# Reading a minibinder interface on a cold-shock domain protein

The target is a cold-shock domain-containing protein from Ignavibacteria, and the starting design is an 83-residue helical minibinder.

Target: MEPLDFCRVKKIDTKGFGFLKSLHYPSDIFFHFSQIKKEEFREKLNDMKRGEFFLFFISKQQKDGRRKVAELYYSLDTVPGEYLQPFAERILAEFESGKTNIFDLIFVFNEFRRINFLTEELLTKILSSKRIAALPTTILPHLTANEIPLFKSILHFDELKTRPFWYDDFNN

Starting design: SKEKIKKAFDELWKLVEKFSKSSPDIKRIYDNYDFFKKQFDEALAENDRYKLIDLLRILVEALKSKPKHAKTFKKKADAVDDL

Computed backbone of the complex, before any changes:
């Protein structure tokens, strides 16, 4: 089974194709924009203007050795469920190694919540990340009121000896 | 390179200063220069490339909250991700 992949799309080439970075493979993945359905394309162009054009995809190796996008998913709710747990494990591992930027992780976090995949275990793993804990202001606006006590516990918030600049953000 | 990353921080900080007068979120970052500068200088000394990129990205994301400049700051975000 080919693994689920994920990439931010930053630019459309004048020829209508491009290459996607992969969580799994060192070589970039060939992608042609004609693979996007016509009704979705306009929305994806608007997302790109805001830096929010993301694709979830499956790739396959071709006879010439090049890896090409074989399946596209515009959101996680259309991805077969068997891919979701391995994908969550992979993106957390890539994030902990420093390869996934924090804002791409937050996008995926919001997708997990939207599709009801954000279990208490997964939430705890994300909030326990050293990168997230070092800069709580990045994810804090994306947490519900019920999730704040968990994050405070992970940060040892009530035991902080000096007040970091983000301290009062937990009261808003 | 370290020189490009240092230049990116200085350029972004000038923008943080400029827009701090019209945005409370940006002003809070501006008022905490010592924190961000210390974190940045420590990451430089340790050659922690990804922490440097994370710090620069945080500045860009705050600046993107200004809708009339969103396209410009999207370009800066993309450039930071490529450092």
């Amino acid at each position: 089974m080919e693994p689920l992949d994920f990439c931010r799309v930053k630019k459309i080439d004048t020829k209508g194709f491009g290459f996607l970075k992969s969580l799994h493979y060192p070589s970039d993945i060939f992608f042609h924009f004609s693979q996007i359905k016509k009704e979705e394309f306009r929305e994806k162009l608007n997302d790109m203007k805001r830096g929010e054009f993301f694709l979830f995809f499956i790739s396959k190796q071709q006879k010439d050795g090049r890896r090409k996008v074989a399946e596209l998913y515009y959101s996680l709710d259309t991805v077969p469920g068997e891919y979701l747990q391995p994908f969550a494990e992979r993106i957390l591992a890539e994030f902990e190694s420093g390869k996934t930027n924090i804002f791409d992780l937050i996008f995926v976090f919001n997708e997990f919540r939207r599709i009801n995949f954000l279990t208490e275990e997964l939430l705890t793993k994300i909030l326990s990340s050293k990168r997230i804990a070092a800069l709580p202001t990045t994810i804090l606006p994306h947490l519900t009121a019920n999730e704040i006590p968990l994050f405070k516990s992970i940060l040892h918030f009530d035991e902080l000896k000096t007040r970091p600049f983000w301290y009062d953000d937990f009261n808003n | 390179s370290k020189e490009k990353i240092k230049k990116a921080f200085d350029e972004l900080w000038k923008l943080v200063e400029k827009f701090s007068k019209s945005s409370p979120d940006i002003k809070r970052i501006y008022d905490n220069y010592d924190f961000f500068k210390k974190q940045f200088d420590e990451a430089l000394a340790e050659n922690d490339r990804y922490k440097l990129i994370d710090l620069l990205r945080i500045l860009v994301e705050a600046l993107k909250s200004k809708p009339k400049h969103a396209k410009t700051f999207k370009k800066k975000a993309d450039a930071v991700d490529d450092l």

Every structure and outcome here is a computed prediction, untested by experiment.

On the binder's helix 2, Asn32, Phe35 and Phe36 gather around target Phe165, while Arg28 forms a salt bridge with target Asp169. On helix 3, Ile58 rests against target Phe103, Leu135 and Thr138, and Asp54 pairs with target Arg131. Helix 4 offers Asp81 and Asp82 to target Lys10. Each round mutates the current lead, initially this design.

## Round 1: I58S and K64E

With I58S and K64E, this binder is predicted to grip the target far worse. The variant has no reliable pose. On helix 3, serine removes most of the nonpolar bulk that meets target Phe103, Leu135 and Thr138, while Lys64 only grazes target Arg50. Lost packing is the likelier cause, though the pair cannot be separated.

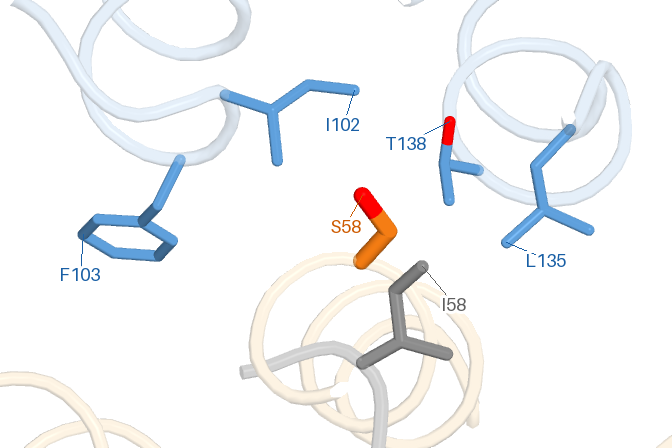
I58S near target Ile102, Phe103, Leu135 and Thr138, with the old side chain gray, the new one orange and target residues blue. The close-ups each come from a single predicted structure, whose polar contacts are dashed; a bond that most other predictions lack is treated as absent in the text.

## Round 2: I58L and K74R

Checked in silico, I58L with K74R looks like a wash. Leu58 keeps only target Leu135 of isoleucine's three partners. On helix 4, position 74 trades a hydrogen bond to the target's Lys10 backbone for contact with target Arg50, and binder Asp81 switches from target Lys10 to Arg8. Retaining nonpolar bulk at 58 may keep the interface viable. Neither mutation is kept.

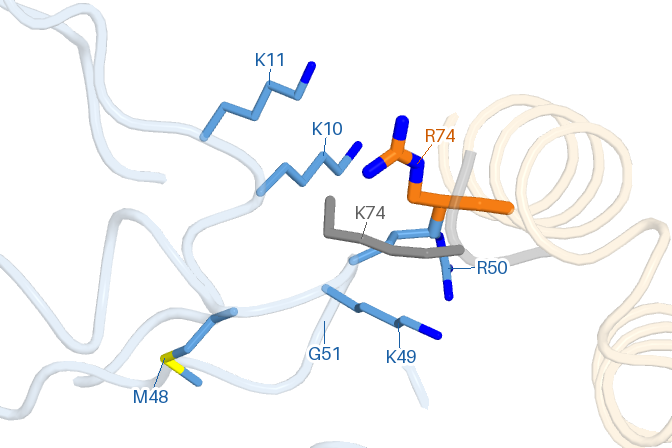
K74R near target Lys10, Lys11, Arg50 and Gly51.

## Round 3: F36A and D54W

After F36A and D54W, predicted affinity is far lower. No convincing placement emerges. Alanine removes a helix 2 ring that meets target Phe165, and tryptophan replaces the helix 3 charge paired with target Arg131. Either loss could be responsible.

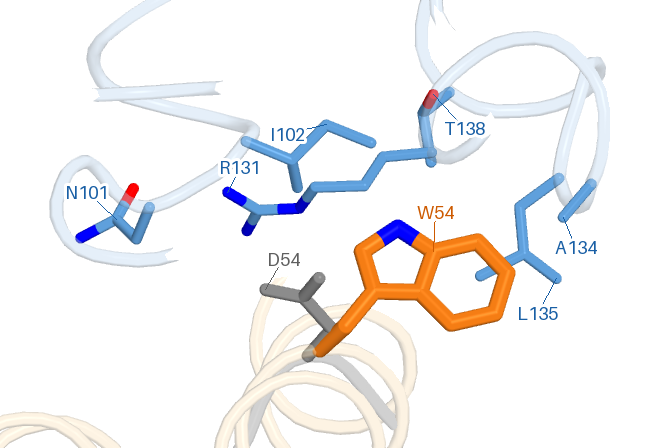
D54W laid onto the earlier design's pose, near target Ile102, Arg131 and Leu135.

## Round 4: R28K and D81K

The R28K and D81K variant, set against the current lead, is a weaker binder in the model. Its position is uncertain. Lys28 retains the charge that suits target Asp169, with shorter reach. Lys81 puts a positive charge where aspartate pairs with target Lys10, so repulsion is a plausible contributor.

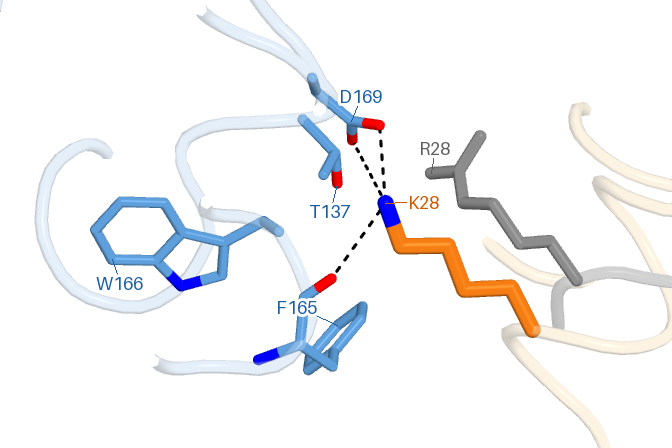
R28K near target Phe165, Trp166 and Asp169.

## Round 5: R28H and K64N

With R28H and K64N, the modelled grip is far worse. The binder finds no dependable pose. Histidine is short and mostly neutral, a poor substitute in the salt bridge to target Asp169. Asn64 removes a charge that only brushes target Arg50, but its share remains unknown.

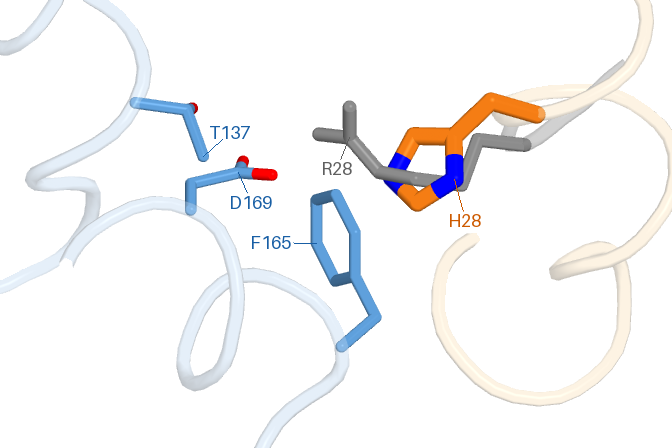
R28H near target Thr137, Phe165 and Asp169.

## Round 6: D54Y and K74E

Checked computationally, D54Y with K74E looks like a downgrade. The model cannot place it confidently. Tyrosine cannot reproduce the salt bridge to target Arg131, and glutamate cannot donate lysine's hydrogen bond to the target's Lys10 backbone. Round 2 tolerates losing that bond, which casts more suspicion on position 54.

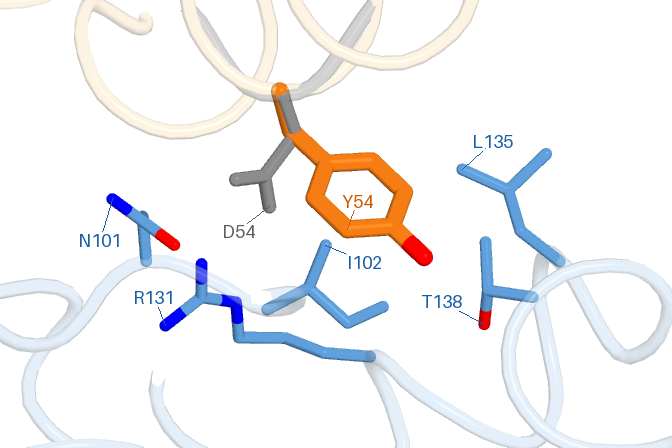
D54Y laid onto the earlier design's pose, near target Ile102, Arg131 and Leu135.

## Round 7: W13K and K51L

After W13K and K51L, predicted affinity is higher. Position 13, on helix 1, has no lasting target contact before or after. On helix 3, Lys51 has none either, but leucine settles against target Ala134 and Leu135. Binder Arg28 also gains contact with target Phe165, while binder Phe35 loses target Leu135. The new nonpolar contact probably helps, though it is not isolated. Both mutations enter the current lead.

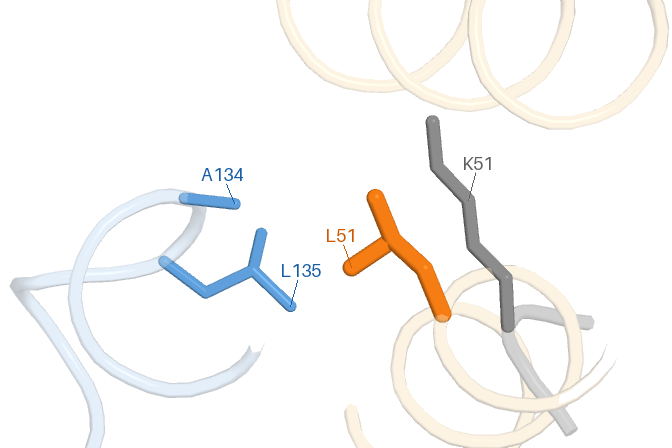
K51L near target Ala134 and Leu135.

## Round 8: L51I and D81F

The L51I and D81F variant is predicted to be a far weaker binder than the current lead. It lacks a trustworthy pose. Isoleucine branches closer to the backbone and may fit target Ala134 and Leu135 poorly. Phenylalanine removes both the charge of Asp81 and its hydrogen bond, in this lead, to target Asn101.

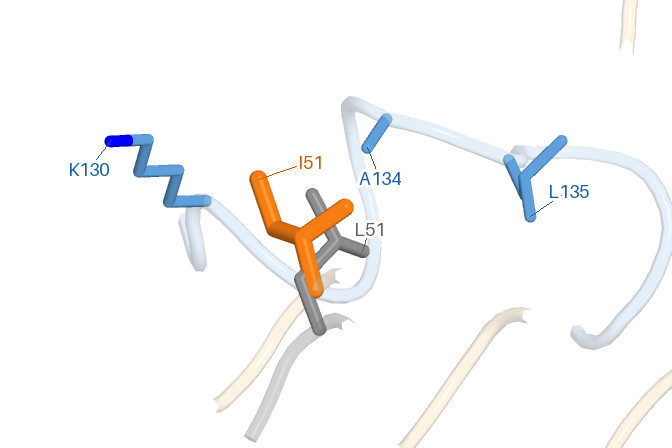
L51I near target Lys130, Ala134 and Leu135.

## Round 9: D48S and A70Y

With D48S and A70Y, the binder is expected to grip far worse. Its placement becomes unreliable. Serine gives up the salt bridge from loop residue Asp48 to target Lys130. Ala70, on helix 4, has no persistent target contact, but a bulky tyrosine might disturb the binder's fold or its approach.

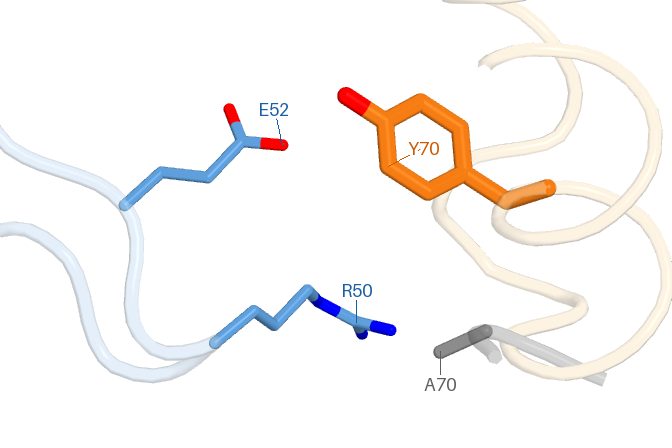
A70Y laid onto the earlier design's pose, near target Arg50 and Glu52.

## Round 10: D54Q and K64Y

Checked in silico, D54Q with K64Y looks like a large downgrade. No clear pose results. Asp54 lies against target Ile102 and pairs with Arg131, whereas Lys64 just skims target Glu52. Neutral glutamine fares poorly here, as the aromatics do, suggesting that 54 needs its charge, although each replacement comes with another mutation.

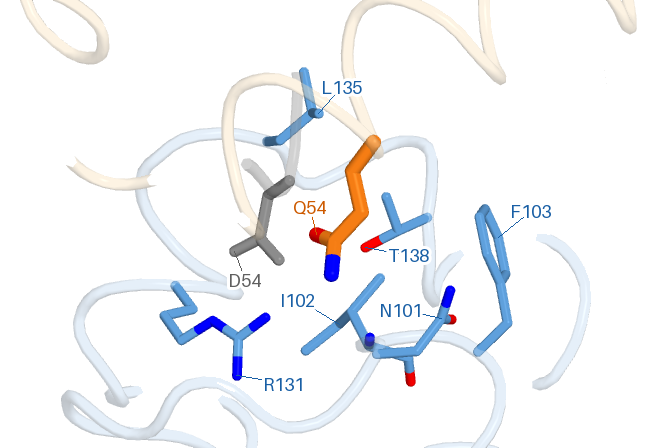
D54Q near target Ile102, Phe103 and Arg131.

## Round 11: F36Y and Y50R

After F36Y and Y50R, computed affinity is far higher. Tyr36 preserves the ring contact with target Phe165. On helix 3, Tyr50 touches target Ser97, Gly98 and Arg131 and hydrogen-bonds to the Ser97 backbone. Arginine lets go of Arg131 but bonds to the backbones of both Ser97 and Gly98, plausibly because it offers several donors. Binder Asp78 and Asp81 also gain salt bridges to target Arg8. Credit cannot be divided, and both mutations carry forward.

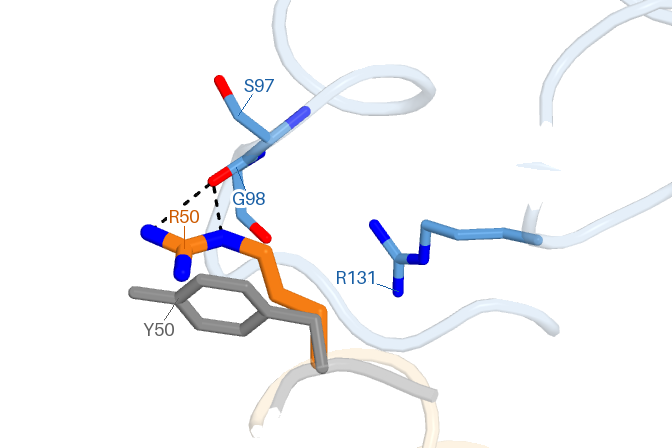
Y50R near target Ser97, Gly98 and Arg131.

## Round 12: L51K and A77F

The L51K and A77F variant, set against the current lead, is a far weaker binder by prediction. It has no settled pose. Restoring lysine removes the leucine that covers target Leu135, while Ala77, on helix 4, has no regular target contact. This fits a preference for leucine at 51, although the starting design holds a pose with lysine.

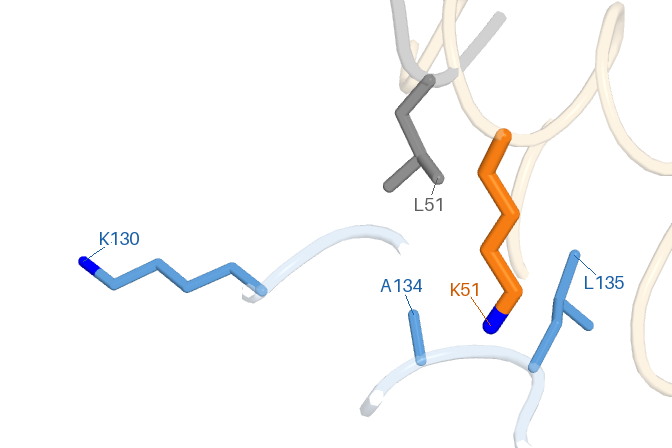
L51K near target Lys130, Ala134 and Leu135.

## Round 13: F35I and D82N

With F35I and D82N, the predicted grip is far worse. The model offers no credible placement. In this lead, Phe35 spans target Leu135, Phe165 and Trp166, which smaller isoleucine may fail to do. Asp82, on helix 4, only brushes target Lys10 and Lys21, making the lost ring the stronger suspect.

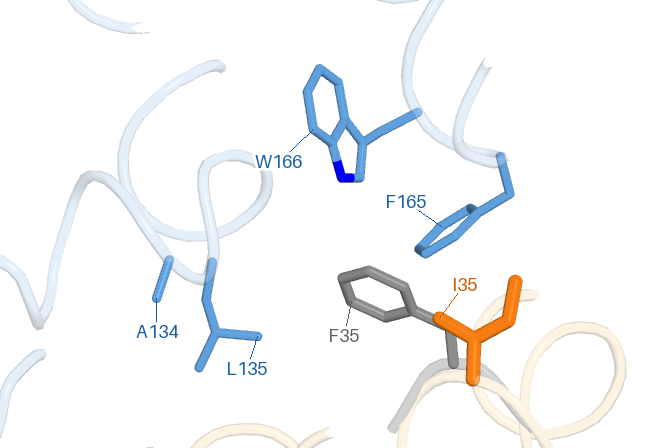
F35I laid onto the earlier design's pose, near target Leu135, Phe165 and Trp166.

## Round 14: E61Q and A77F

Checked computationally, E61Q with A77F looks like a downgrade. On helix 3, Gln61 touches target Phe103 just as glutamate does, and Phe77 finds no steady partner. Binder Leu51 loses target Leu135, and binder Arg57 moves from near target Arg8 toward Arg131, another positive charge. Backbone hydrogen bonds are both gained and lost, so the contacts give no clear explanation.

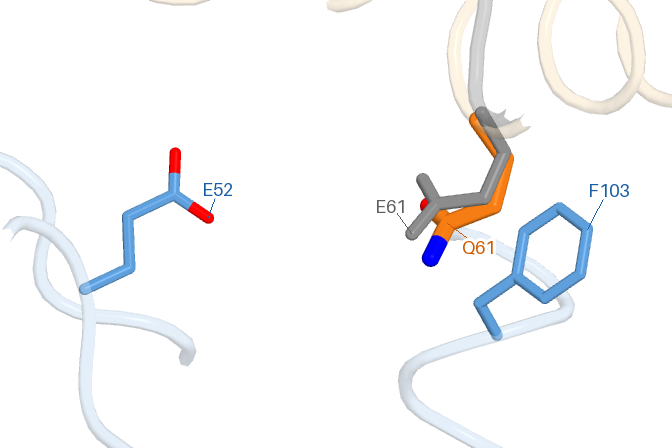
E61Q near target Glu52 and Phe103.

## Round 15: R50W and E61D

After R50W and E61D, modelled affinity is lower. Trp50 leans on target Gly98 and Lys99 but loses both of arginine's backbone hydrogen bonds. Asp61 still meets target Phe103. Binder Asp78 and Asp81 lose target Arg8, though Asp81 picks up Lys10. The missing polar contacts may explain the decline, but the shorter acid could also contribute.

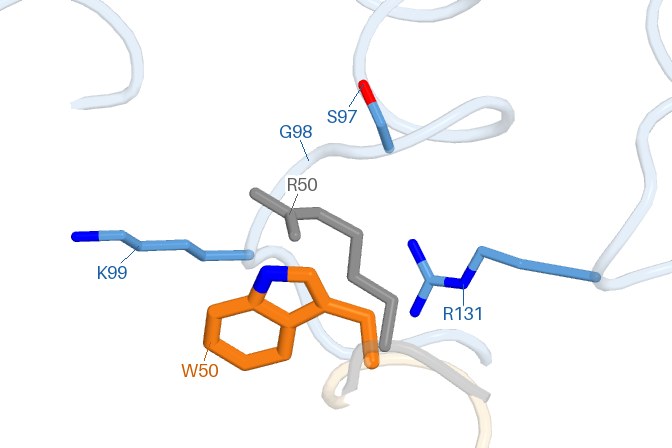
R50W near target Ser97, Gly98, Lys99 and Arg131.

## Round 16: R57S and A77F

The R57S and A77F variant is predicted to be a stronger binder than the current lead. On helix 3, Arg57 touches target Asn101 and Phe103 but sits near the like charge of target Arg8. Serine removes that repulsion, keeps Phe103 and hydrogen-bonds to Asn101. Binder Asp81 regains target Lys10, while binder Asp48 and Asp78 lose salt bridges. Phe77 again makes no steady contact and also appears in two weaker variants, so serine is the likelier contributor. Both mutations are kept.

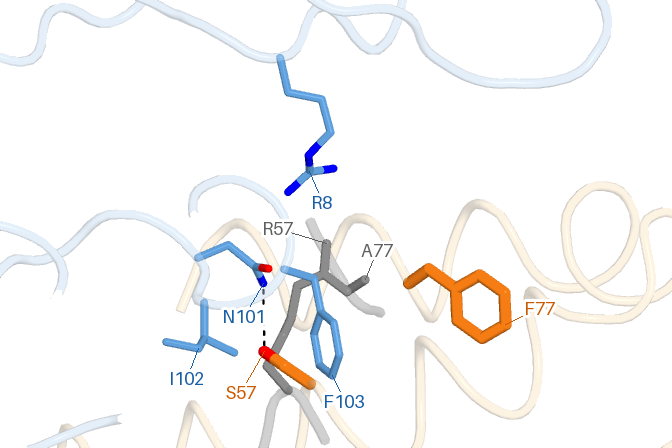
R57S and A77F, with target Arg8, Asn101, Ile102 and Phe103.

## The resulting design

The best design overall comes from round 16 and carries W13K, F36Y, Y50R, K51L, R57S and A77F. It is predicted to bind far better than the start, with a confidently modelled interface.

Final design: SKEKIKKAFDELKKLVEKFSKSSPDIKRIYDNYDFYKKQFDEALAENDRRLLIDLLSILVEALKSKPKHAKTFKKKFDAVDDL

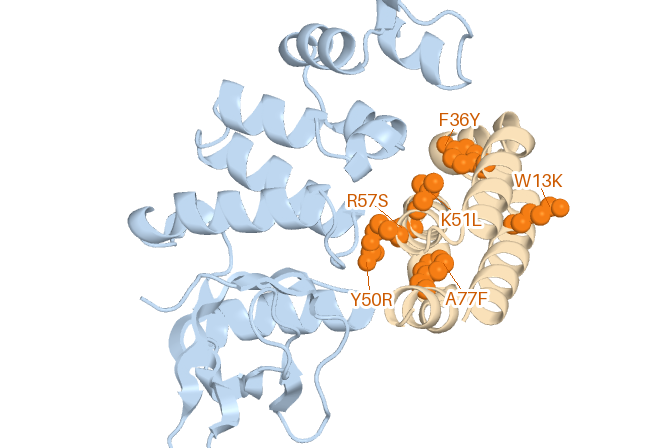
The whole final complex, with the target pale blue, the binder pale orange and side chains that differ from the start as orange spheres.

## What this target wants from a binder

Because mutations arrive in pairs, these preferences are inferences. The predictions favor nonpolar cover for target Phe103, Leu135 and Thr138, supplied by binder Leu51, Leu55 and Ile58, with leucine apparently tolerated at 58. They also favor aromatic rings at binder positions 35 and 36, beside target Phe165.

Around these patches, the favored polar residues are binder Arg28 for target Asp169, Asp54 for target Arg131, and Asp81 for target Arg8 and Lys10. Binder position 50 does best with arginine bonding to the backbone around target Gly98, and 57 with a small, neutral partner for target Asn101. Glutamate remains the best-supported choice at 61.

The predictions argue against shrinking the nonpolar anchors, removing the acids at 54 and 81, or placing positive charge at 57 or 81. Like charges are not always prohibitive, since the final design has Lys64 near target Arg8 and its own Arg50 near target Arg131. Both also make favorable contacts, to target Glu52 and Gly98 respectively, which may offset the cost.